User: The target is a collagen-like protein from Aquimarina.

Target sequence: MKKIFTLLCITTFMLTSCSNDDDTDFDTIGQSFEVDNVDFIGPEFAVNIPFPAGVEVFDADVVLVYRLEEVVNGNDVWEPLPTPLIILDSGGELTYRFNFTLNDVDILLDTPDIGLVGTNFTDNQVFRIVIVPSRFAQDSKIDFSDINAVQSALKLDF

Starting binder: RRRRRRYYMFLTLLIQFLFARRRYERARDPERKKKYAFHAIWYYVYAYLYREYGEERANEEMDRESDRIVREIDNDYAETYERYLRRFR

Co-folded model of the target and the binder:
């Protein structure tokens, strides 16, 4: 995993900044909101983000989380969570992971050596959180090995 | 107890796969297509390993799978994307 993400991180950094057209349209999926100025502070390097007033999360809803990777020409570039392993120029390694309840989202920065993780990854982070409606997640008859069944359940036009 | 998982990680990974696939198919820039090809394959493979083996074993298997996927993507991302995903459209 380590070598994989180093190559992709370098490539992504150079090129992901060209277009807003490739970003997911968060507002058509369901409710979404952003949190900014997120700092990962030890010893846990985890943050708790309560759902804001007016956002309802039901039992079978699915939560998606995206990290603002960069802004290019005024266009936000969003990286989905959980991330593949990120390899830094320092030799540091990290992943961003999350879990959620009906009330909040926990976002976790996992690293074996926080001393090798620069402030570009721990300080002033921005996340976008998207709630996908329950009608999709509760259907126990969906054959998740069949991508057409999953796509149909999401009601996505591909 | 304070942190409860209310979602299925497998389903989250599948959704991220579907968005990565959509981004791949819409992207015109080759380096972005390469990134999205990798994301699509990575989330898809990890999702099914997660379901098949659970988290611990899936993470172990994913180390080897990720190395292979990166080498194949670096060689020819479009062929690799089509080979991994054609059977599951």
């Amino acid at each position: 995993m380590k070598k994989i993400f180093t190559l992709l991180c370098i490539t992504t950094f150079m090129l992901t900044s060209c277009s807003n057209d490739d970003d997911t349209d968060f507002d058509t999926i369901g409710q979404s909101f952003e949190v900014d100025n997120v700092d990962f502070i030890g010893p846990e390097f985890a943050v708790n983000i309560p759902f804001p007033a007016g956002v309802e999360v039901f039992d079978a809803d699915v939560v998606l989380v995206y990290r603002l990777e960069e802004v290019v020409n005024g266009n936000d570039v969003w990286e989905p969570l959980p991330t593949p392993l990120i390899i830094l120029d320092s030799g540091g390694e990290l992943t961003y992971r999350f879990n959620f309840t009906l009330n909040d989202v926990d976002i976790l920065l996992d690293t074996p050596d926080i001393g090798l993780v620069g402030t570009n990854f721990t300080d002033n982070q921005v996340f976008r959180i998207v709630i996908v409606p329950s009608r999709f997640a509760q259907d126990s008859k969906i054959d998740f090995s069949d991508i057409n069944a999953v796509q149909s359940a999401l009601k996505l036009d591909f | 107890r304070r942190r409860r998982r209310r979602y299925y990680m497998f389903l989250t990974l599948l959704i991220q796969f579907l968005f990565a696939r959509r981004r791949y198919e819409r992207a015109r820039d080759p380096e972005r297509k390469k990134k999205y090809a990798f994301h699509a394959i990575w989330y898809y493979v990890y999702a099914y390993l997660y379901r098949e083996y659970g988290e611990e074993r899936a993470n172990e298997e994913m180390d080897r799978e990720s190395d292979r996927i990166v080498r194949e993507i670096d060689n020819d991302y479009a062929e690799t994307y089509e080979r991994y995903l054609r059977r599951f459209r």

Model: Every structure and binding outcome discussed here is a computational prediction, not a measurement.

User: With T12I, does the binder become less sticky toward the target?

Model: No, it is predicted to become stickier, and this mutant becomes the incumbent. Thr12, in the binder's first helix, rests against target Phe98, while isoleucine also reaches target Leu64. A fully nonpolar side chain probably suits this greasy patch better. Binder Arg1 also gains a salt bridge to target Asp104.

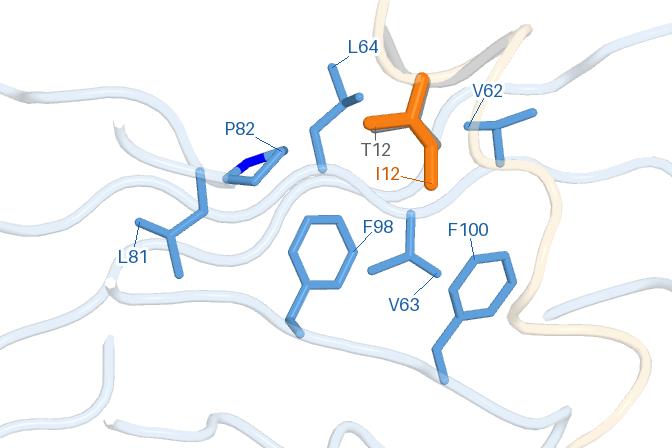
T12I, with the old side chain gray, the new one orange and target residues, including Leu64 and Phe98, blue. Dashes in these pictures mark polar contacts in a single prediction; the text follows the consensus of the predictions, so the two can differ.

User: Does R3Y/H39Y compromise binding relative to the incumbent?

Model: No, predicted binding improves, and both mutations are kept. In the binder's opening loop, Tyr3 trades arginine's salt bridges with target Asp104 and Asp106 for a hydrogen bond to Asp106 and packing that extends from Thr101 to Asn99. In the second helix, Tyr39 keeps histidine's contact with target Pro80, adds Pro84 and hydrogen-bonds to Glu79. Either mutation could supply the gain.

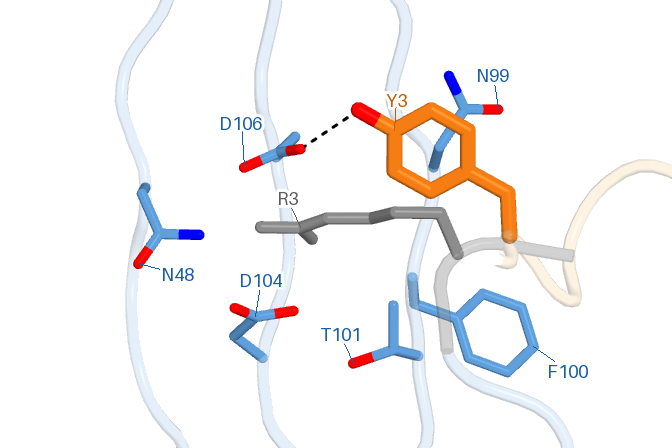
R3Y beside target Asn99, Thr101, Asp104 and Asp106.

User: Is the interaction likely to be reinforced by R32K/Y43W?

Model: No, it is predicted to be severely undermined. Both sit in the second helix, where residue 32 only grazes the target before and after. Binder Tyr43 lies against target Pro80 and Pro82 and hydrogen-bonds to their backbones, whereas tryptophan retains just the Pro80 packing. The larger ring may fit poorly.

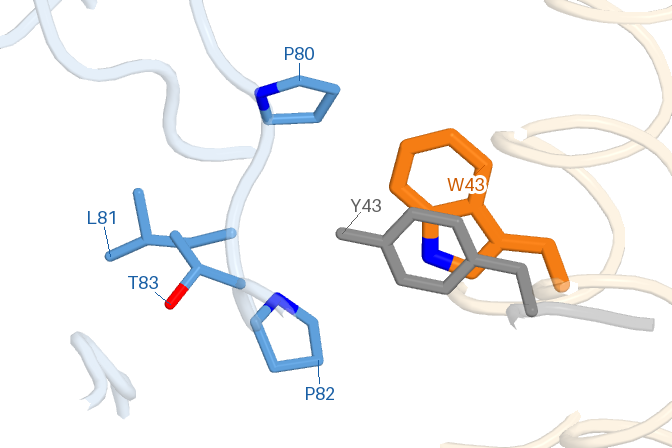
Y43W beside target Pro80, Leu81, Pro82 and Thr83.

User: Does R4D/W42F make the binder less sticky?

Model: Yes, far less sticky in the prediction, and the pose shifts. Arg4, in the binder's opening loop, forms a salt bridge with target Asp59, pairs backbones with Phe100 and touches Thr101 and Leu102. Aspartate holds none of these, plausibly because Asp59 repels it. In the second helix, Phe42 still meets target Thr83 and Pro84 as tryptophan does, though it may share the blame.

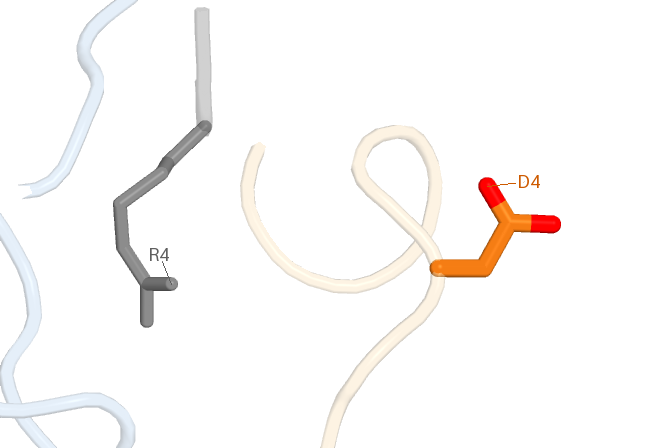
R4D, with the old binder laid onto the new pose and no target residue near enough to draw.

User: Does I12V compromise binding?

Model: No, predicted binding roughly matches the incumbent, which keeps Ile12. Isoleucine touches target Phe98 in this design, and valine touches both Phe98 and Leu64. Valine resembles the original threonine in shape, suggesting that nonpolar character matters more here than length.

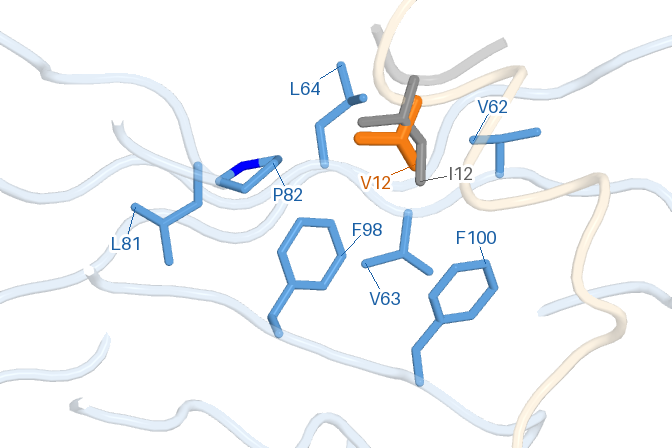
I12V beside target Val62, Leu64 and Phe98.

User: Is R4K/Y43F likely to reinforce the interaction?

Model: No, it is expected to stay about as it is, so neither mutation is kept. Lys4 reproduces arginine's contacts, including the salt bridge to target Asp59. Phe43 gives up tyrosine's hydrogen bonds but still lies against target Pro80 and Pro82. The hydroxyl thus looks dispensable, although new salt bridges from binder Arg23 and Arg26 to target Asp25 may compensate.

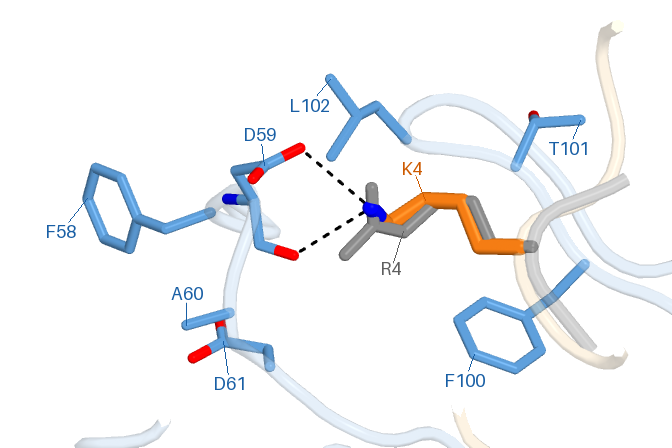
R4K beside target Asp59, Phe100, Thr101 and Leu102.

User: With R1L/W42M, does the binder lose stickiness?

Model: Yes, the predicted loss is large. At the binder's tip, leucine cannot form Arg1's salt bridges to target Asp104 and Asp106, and it finds no lasting contact. Met42 merely brushes target Pro84, where tryptophan covers both Thr83 and Pro84. The missing charge, the missing ring or both could be responsible.

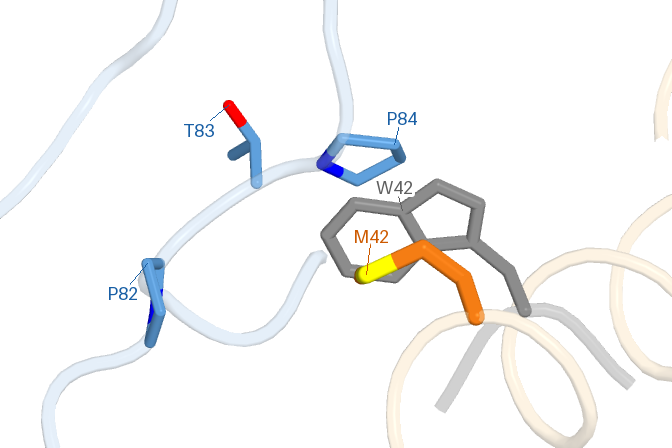
W42M beside target Pro82, Thr83 and Pro84.

User: Does L11N/L13A compromise binding?

Model: Yes, predicted binding suffers badly, and the pose shifts. In the first helix, Leu11 nestles against target Val62, Phe136 and Phe144, while polar asparagine hardly engages that area. Ala13 loses leucine's contact with target Pro82. Binder Gln16 also loses its hydrogen bond to the backbone of target Leu81. Together, the mutations seem to remove hydrophobic support that seats the helix.

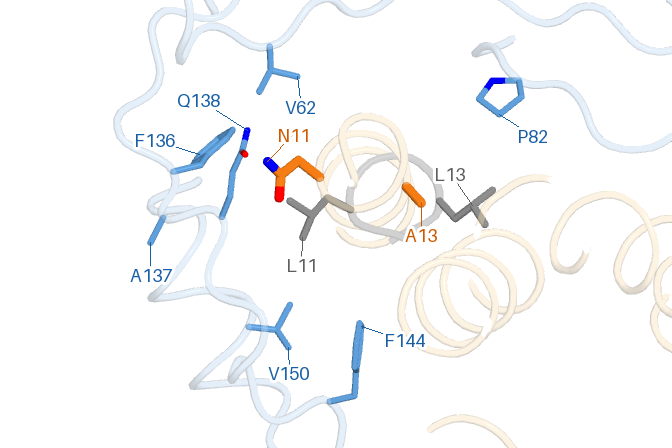
L11N/L13A beside target Val62, Pro82, Phe136 and Phe144.

User: Is the interaction likely to be strengthened by R1K/R5W?

Model: No, it is predicted to be about unchanged, and the incumbent stays. Lys1 preserves the salt bridges to target Asp104 and Asp106, so either positive residue appears to serve. At the start of the first helix, Trp5 keeps arginine's contact with target Asn99 and adds Pro82 and Phe98, but the extra packing brings no evident net benefit.

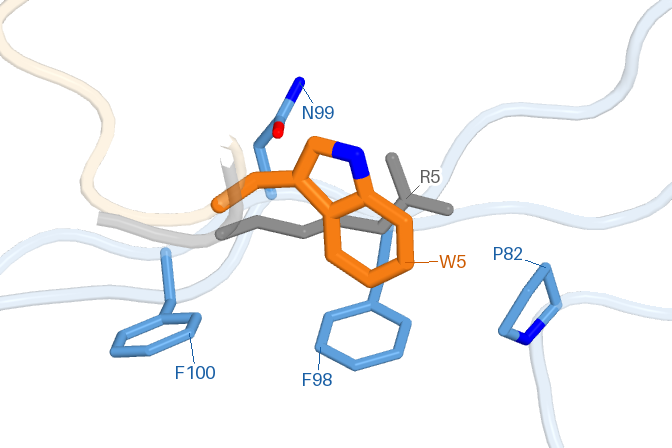
R5W beside target Pro82, Phe98 and Asn99.

User: Is the Y3N/Y36L mutant less sticky?

Model: Yes, it is predicted to be less sticky. Asn3 loses tyrosine's packing against target Asn99, Thr101 and Asp106, along with the hydrogen bond to Asp106. In the second helix, Tyr36 only skims target Val77, and leucine has no stable partner. More contact disappears at position 3, but the two effects cannot be separated.

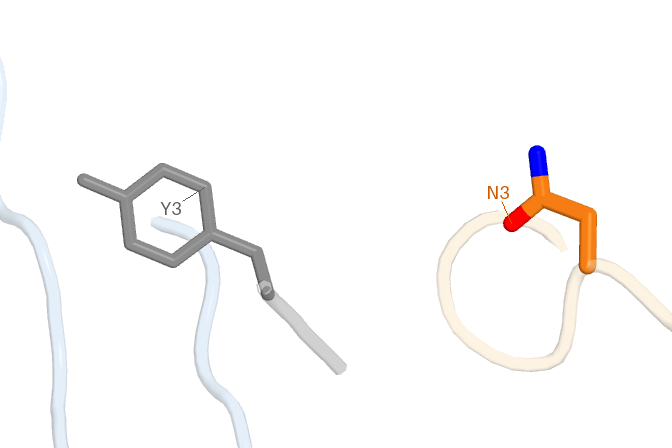
Y3N, with the old binder laid onto the new pose and no target residue near enough to draw.

User: Does Y43W alone compromise binding?

Model: Yes, predicted binding is far worse. Tyr43 fits against target Pro80 and Pro82, but with tryptophan the binder cannot be placed reliably, so its new contacts are unknown. The damage evidently does not require R32K. Since phenylalanine is tolerated alongside R4K, bulk or shape is a likelier cause than the lost hydroxyl.

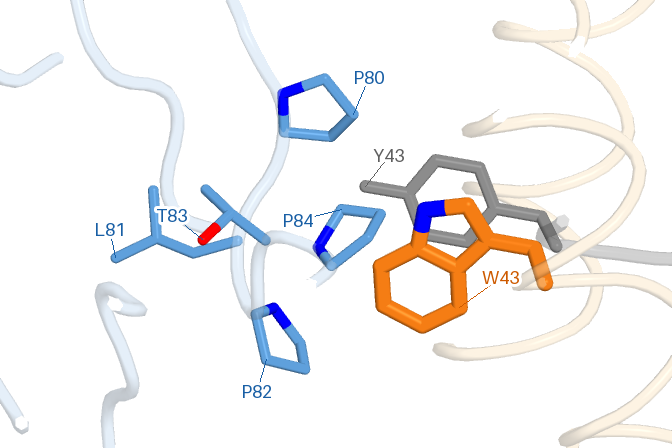
Y43W beside target residues Pro80 through Pro84.

User: Is Y3F likely to reinforce the interaction?

Model: No, the modelled interaction is about as strong, and Tyr3 stays. Phenylalanine keeps none of tyrosine's steady contacts with target Asn99, Thr101 and Asp106, while binder Tyr39 picks up target Phe5. Asn3 loses the same contacts in a mutant that fares worse, so those contacts do not explain the difference.

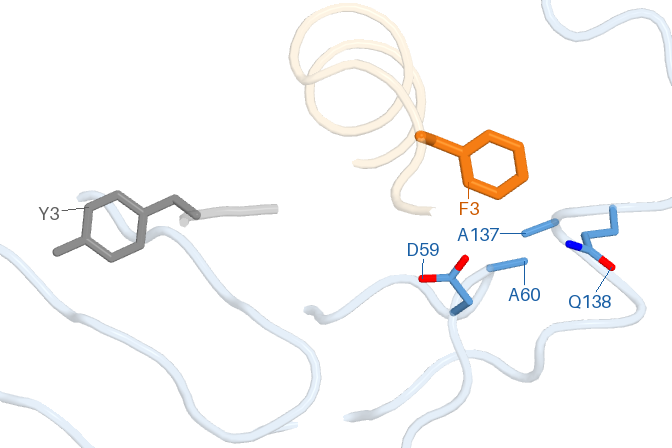
Y3F, with the old binder laid onto the new pose, near target Asp59, Ala60, Ala137 and Gln138.

User: With L18A/E61I, does the binder become less sticky?

Model: No, it is predicted to become stickier, and both mutations join the incumbent. In the first helix, Ala18 exchanges leucine's contact with target Ile147 for Gln151 and keeps Phe158. Neighboring binder Phe19 leaves target Ile29 and settles against Tyr66, Trp78 and Pro80, perhaps because alanine lets the helix sit differently. Residue 61, in the third helix, has no steady target contact either way, but an indirect contribution remains possible.

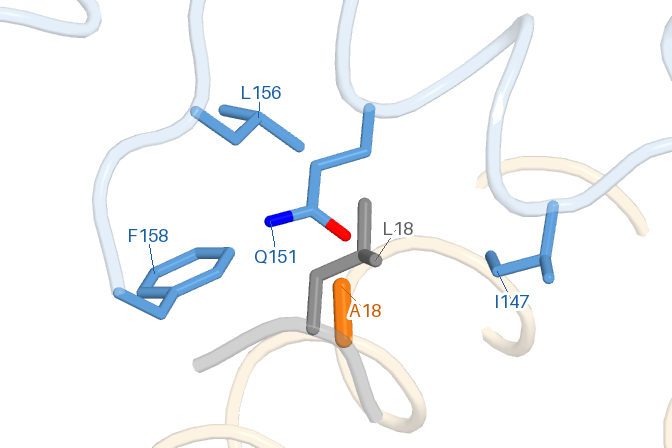
L18A beside target Ile147, Gln151, Leu156 and Phe158.

User: Does A18L/W42F compromise binding relative to this incumbent?

Model: Yes, predicted binding weakens. Restored Leu18 touches target Ile147 and Gln151 but not Phe158, and binder Phe19 abandons target Tyr66, Trp78 and Pro80 for Ile29. This reversal supports a link between a small residue 18 and the seating of Phe19. Phe42 keeps target Thr83 and Pro84 and adds Met1, yet its smaller ring could also carry a cost.

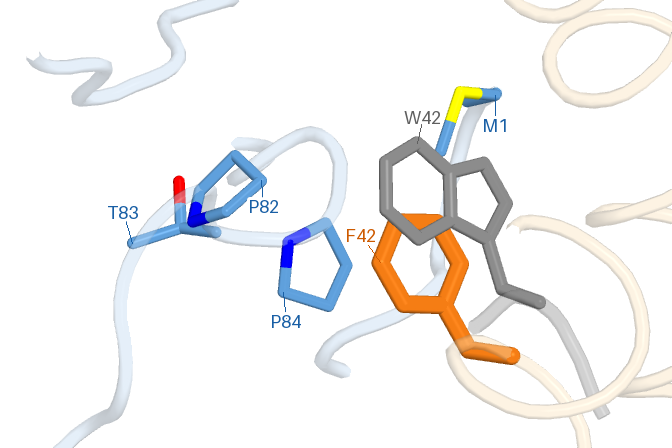
W42F beside target Met1, Thr83 and Pro84.

User: Is the interaction likely to be reinforced by F17R/F19Y?

Model: No, it is predicted to be greatly weakened, with a different pose. In the first helix, Arg17 loses phenylalanine's contact with target Ile147. Tyr19 hydrogen-bonds to target Glu69 and lies against Glu79 and Pro80, giving up Thr24, Tyr66, Trp78 and Phe158. Both mutations add polarity at largely nonpolar contacts, which may explain the result.

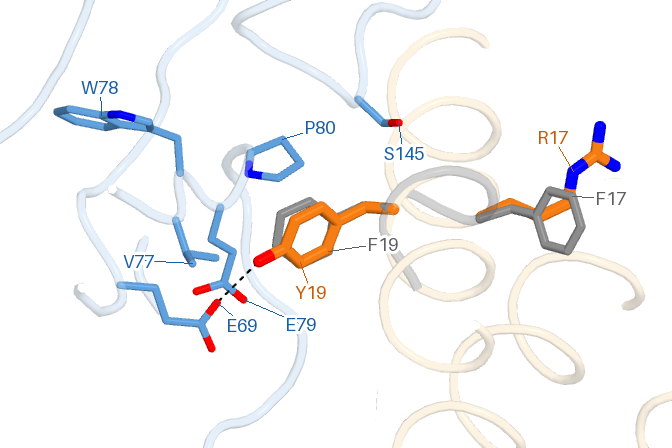
F17R/F19Y, with the old binder laid onto the new pose, near target Glu69, Trp78, Glu79 and Pro80.

User: Does R4I/L13Q make the binder less sticky?

Model: Yes, much less sticky by prediction, and the pose shifts. Ile4 keeps the backbone pairing with target Phe100 and the nearby packing but loses all contact with Asp59. Gln13 scarcely reaches target Pro82, on which leucine rests, and binder Arg5 lets go of target Phe98, Asn99 and Phe100. Both the lost charge and the lost hydrophobic contact are plausible causes.

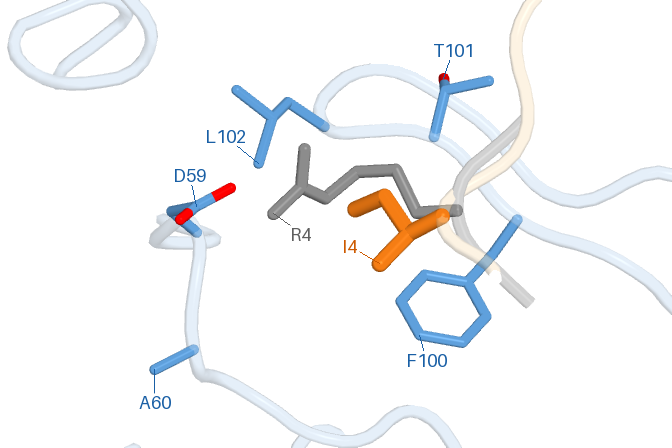
R4I beside target Asp59, Phe100, Thr101 and Leu102.

User: Which design is best overall, and what does this target want from a binder?

Model: The best carries R3Y/T12I/L18A/H39Y/E61I. It is predicted to bind far better than the start, with a confidently modelled interface.

Final binder: RRYRRRYYMFLILLIQFAFARRRYERARDPERKKKYAFYAIWYYVYAYLYREYGEERANEIMDRESDRIVREIDNDYAETYERYLRRFR

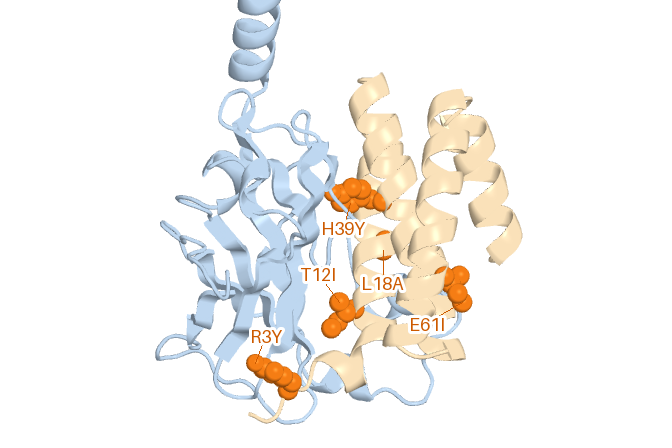
The final complex, with the target pale blue, the binder pale orange and side chains that differ from the start as orange spheres.

The predictions favor a first helix with a hydrophobic face. Binder position 12 suits isoleucine or valine against target Leu64 and Phe98. Binder Leu11, Leu13, Phe17 and Phe19 appear worth keeping, though the evidence comes from paired mutations. Alanine at 18 may help Phe19 reach target Tyr66, Trp78 and Pro80.

Along the target's stretch from Glu79 to Pro84, they favor aromatic binder residues: Tyr39, Trp42, and tyrosine or phenylalanine at 43. In the binder's opening loop, they favor either of those two rings at 3, and arginine or lysine at 1 and 4, facing target Asp104, Asp106 and Asp59.

The clearest thing to avoid is tryptophan at 43. The paired mutants also argue against removing the positive charges at 1 and 4, shrinking Trp42, or making the first helix's hydrophobic face more polar.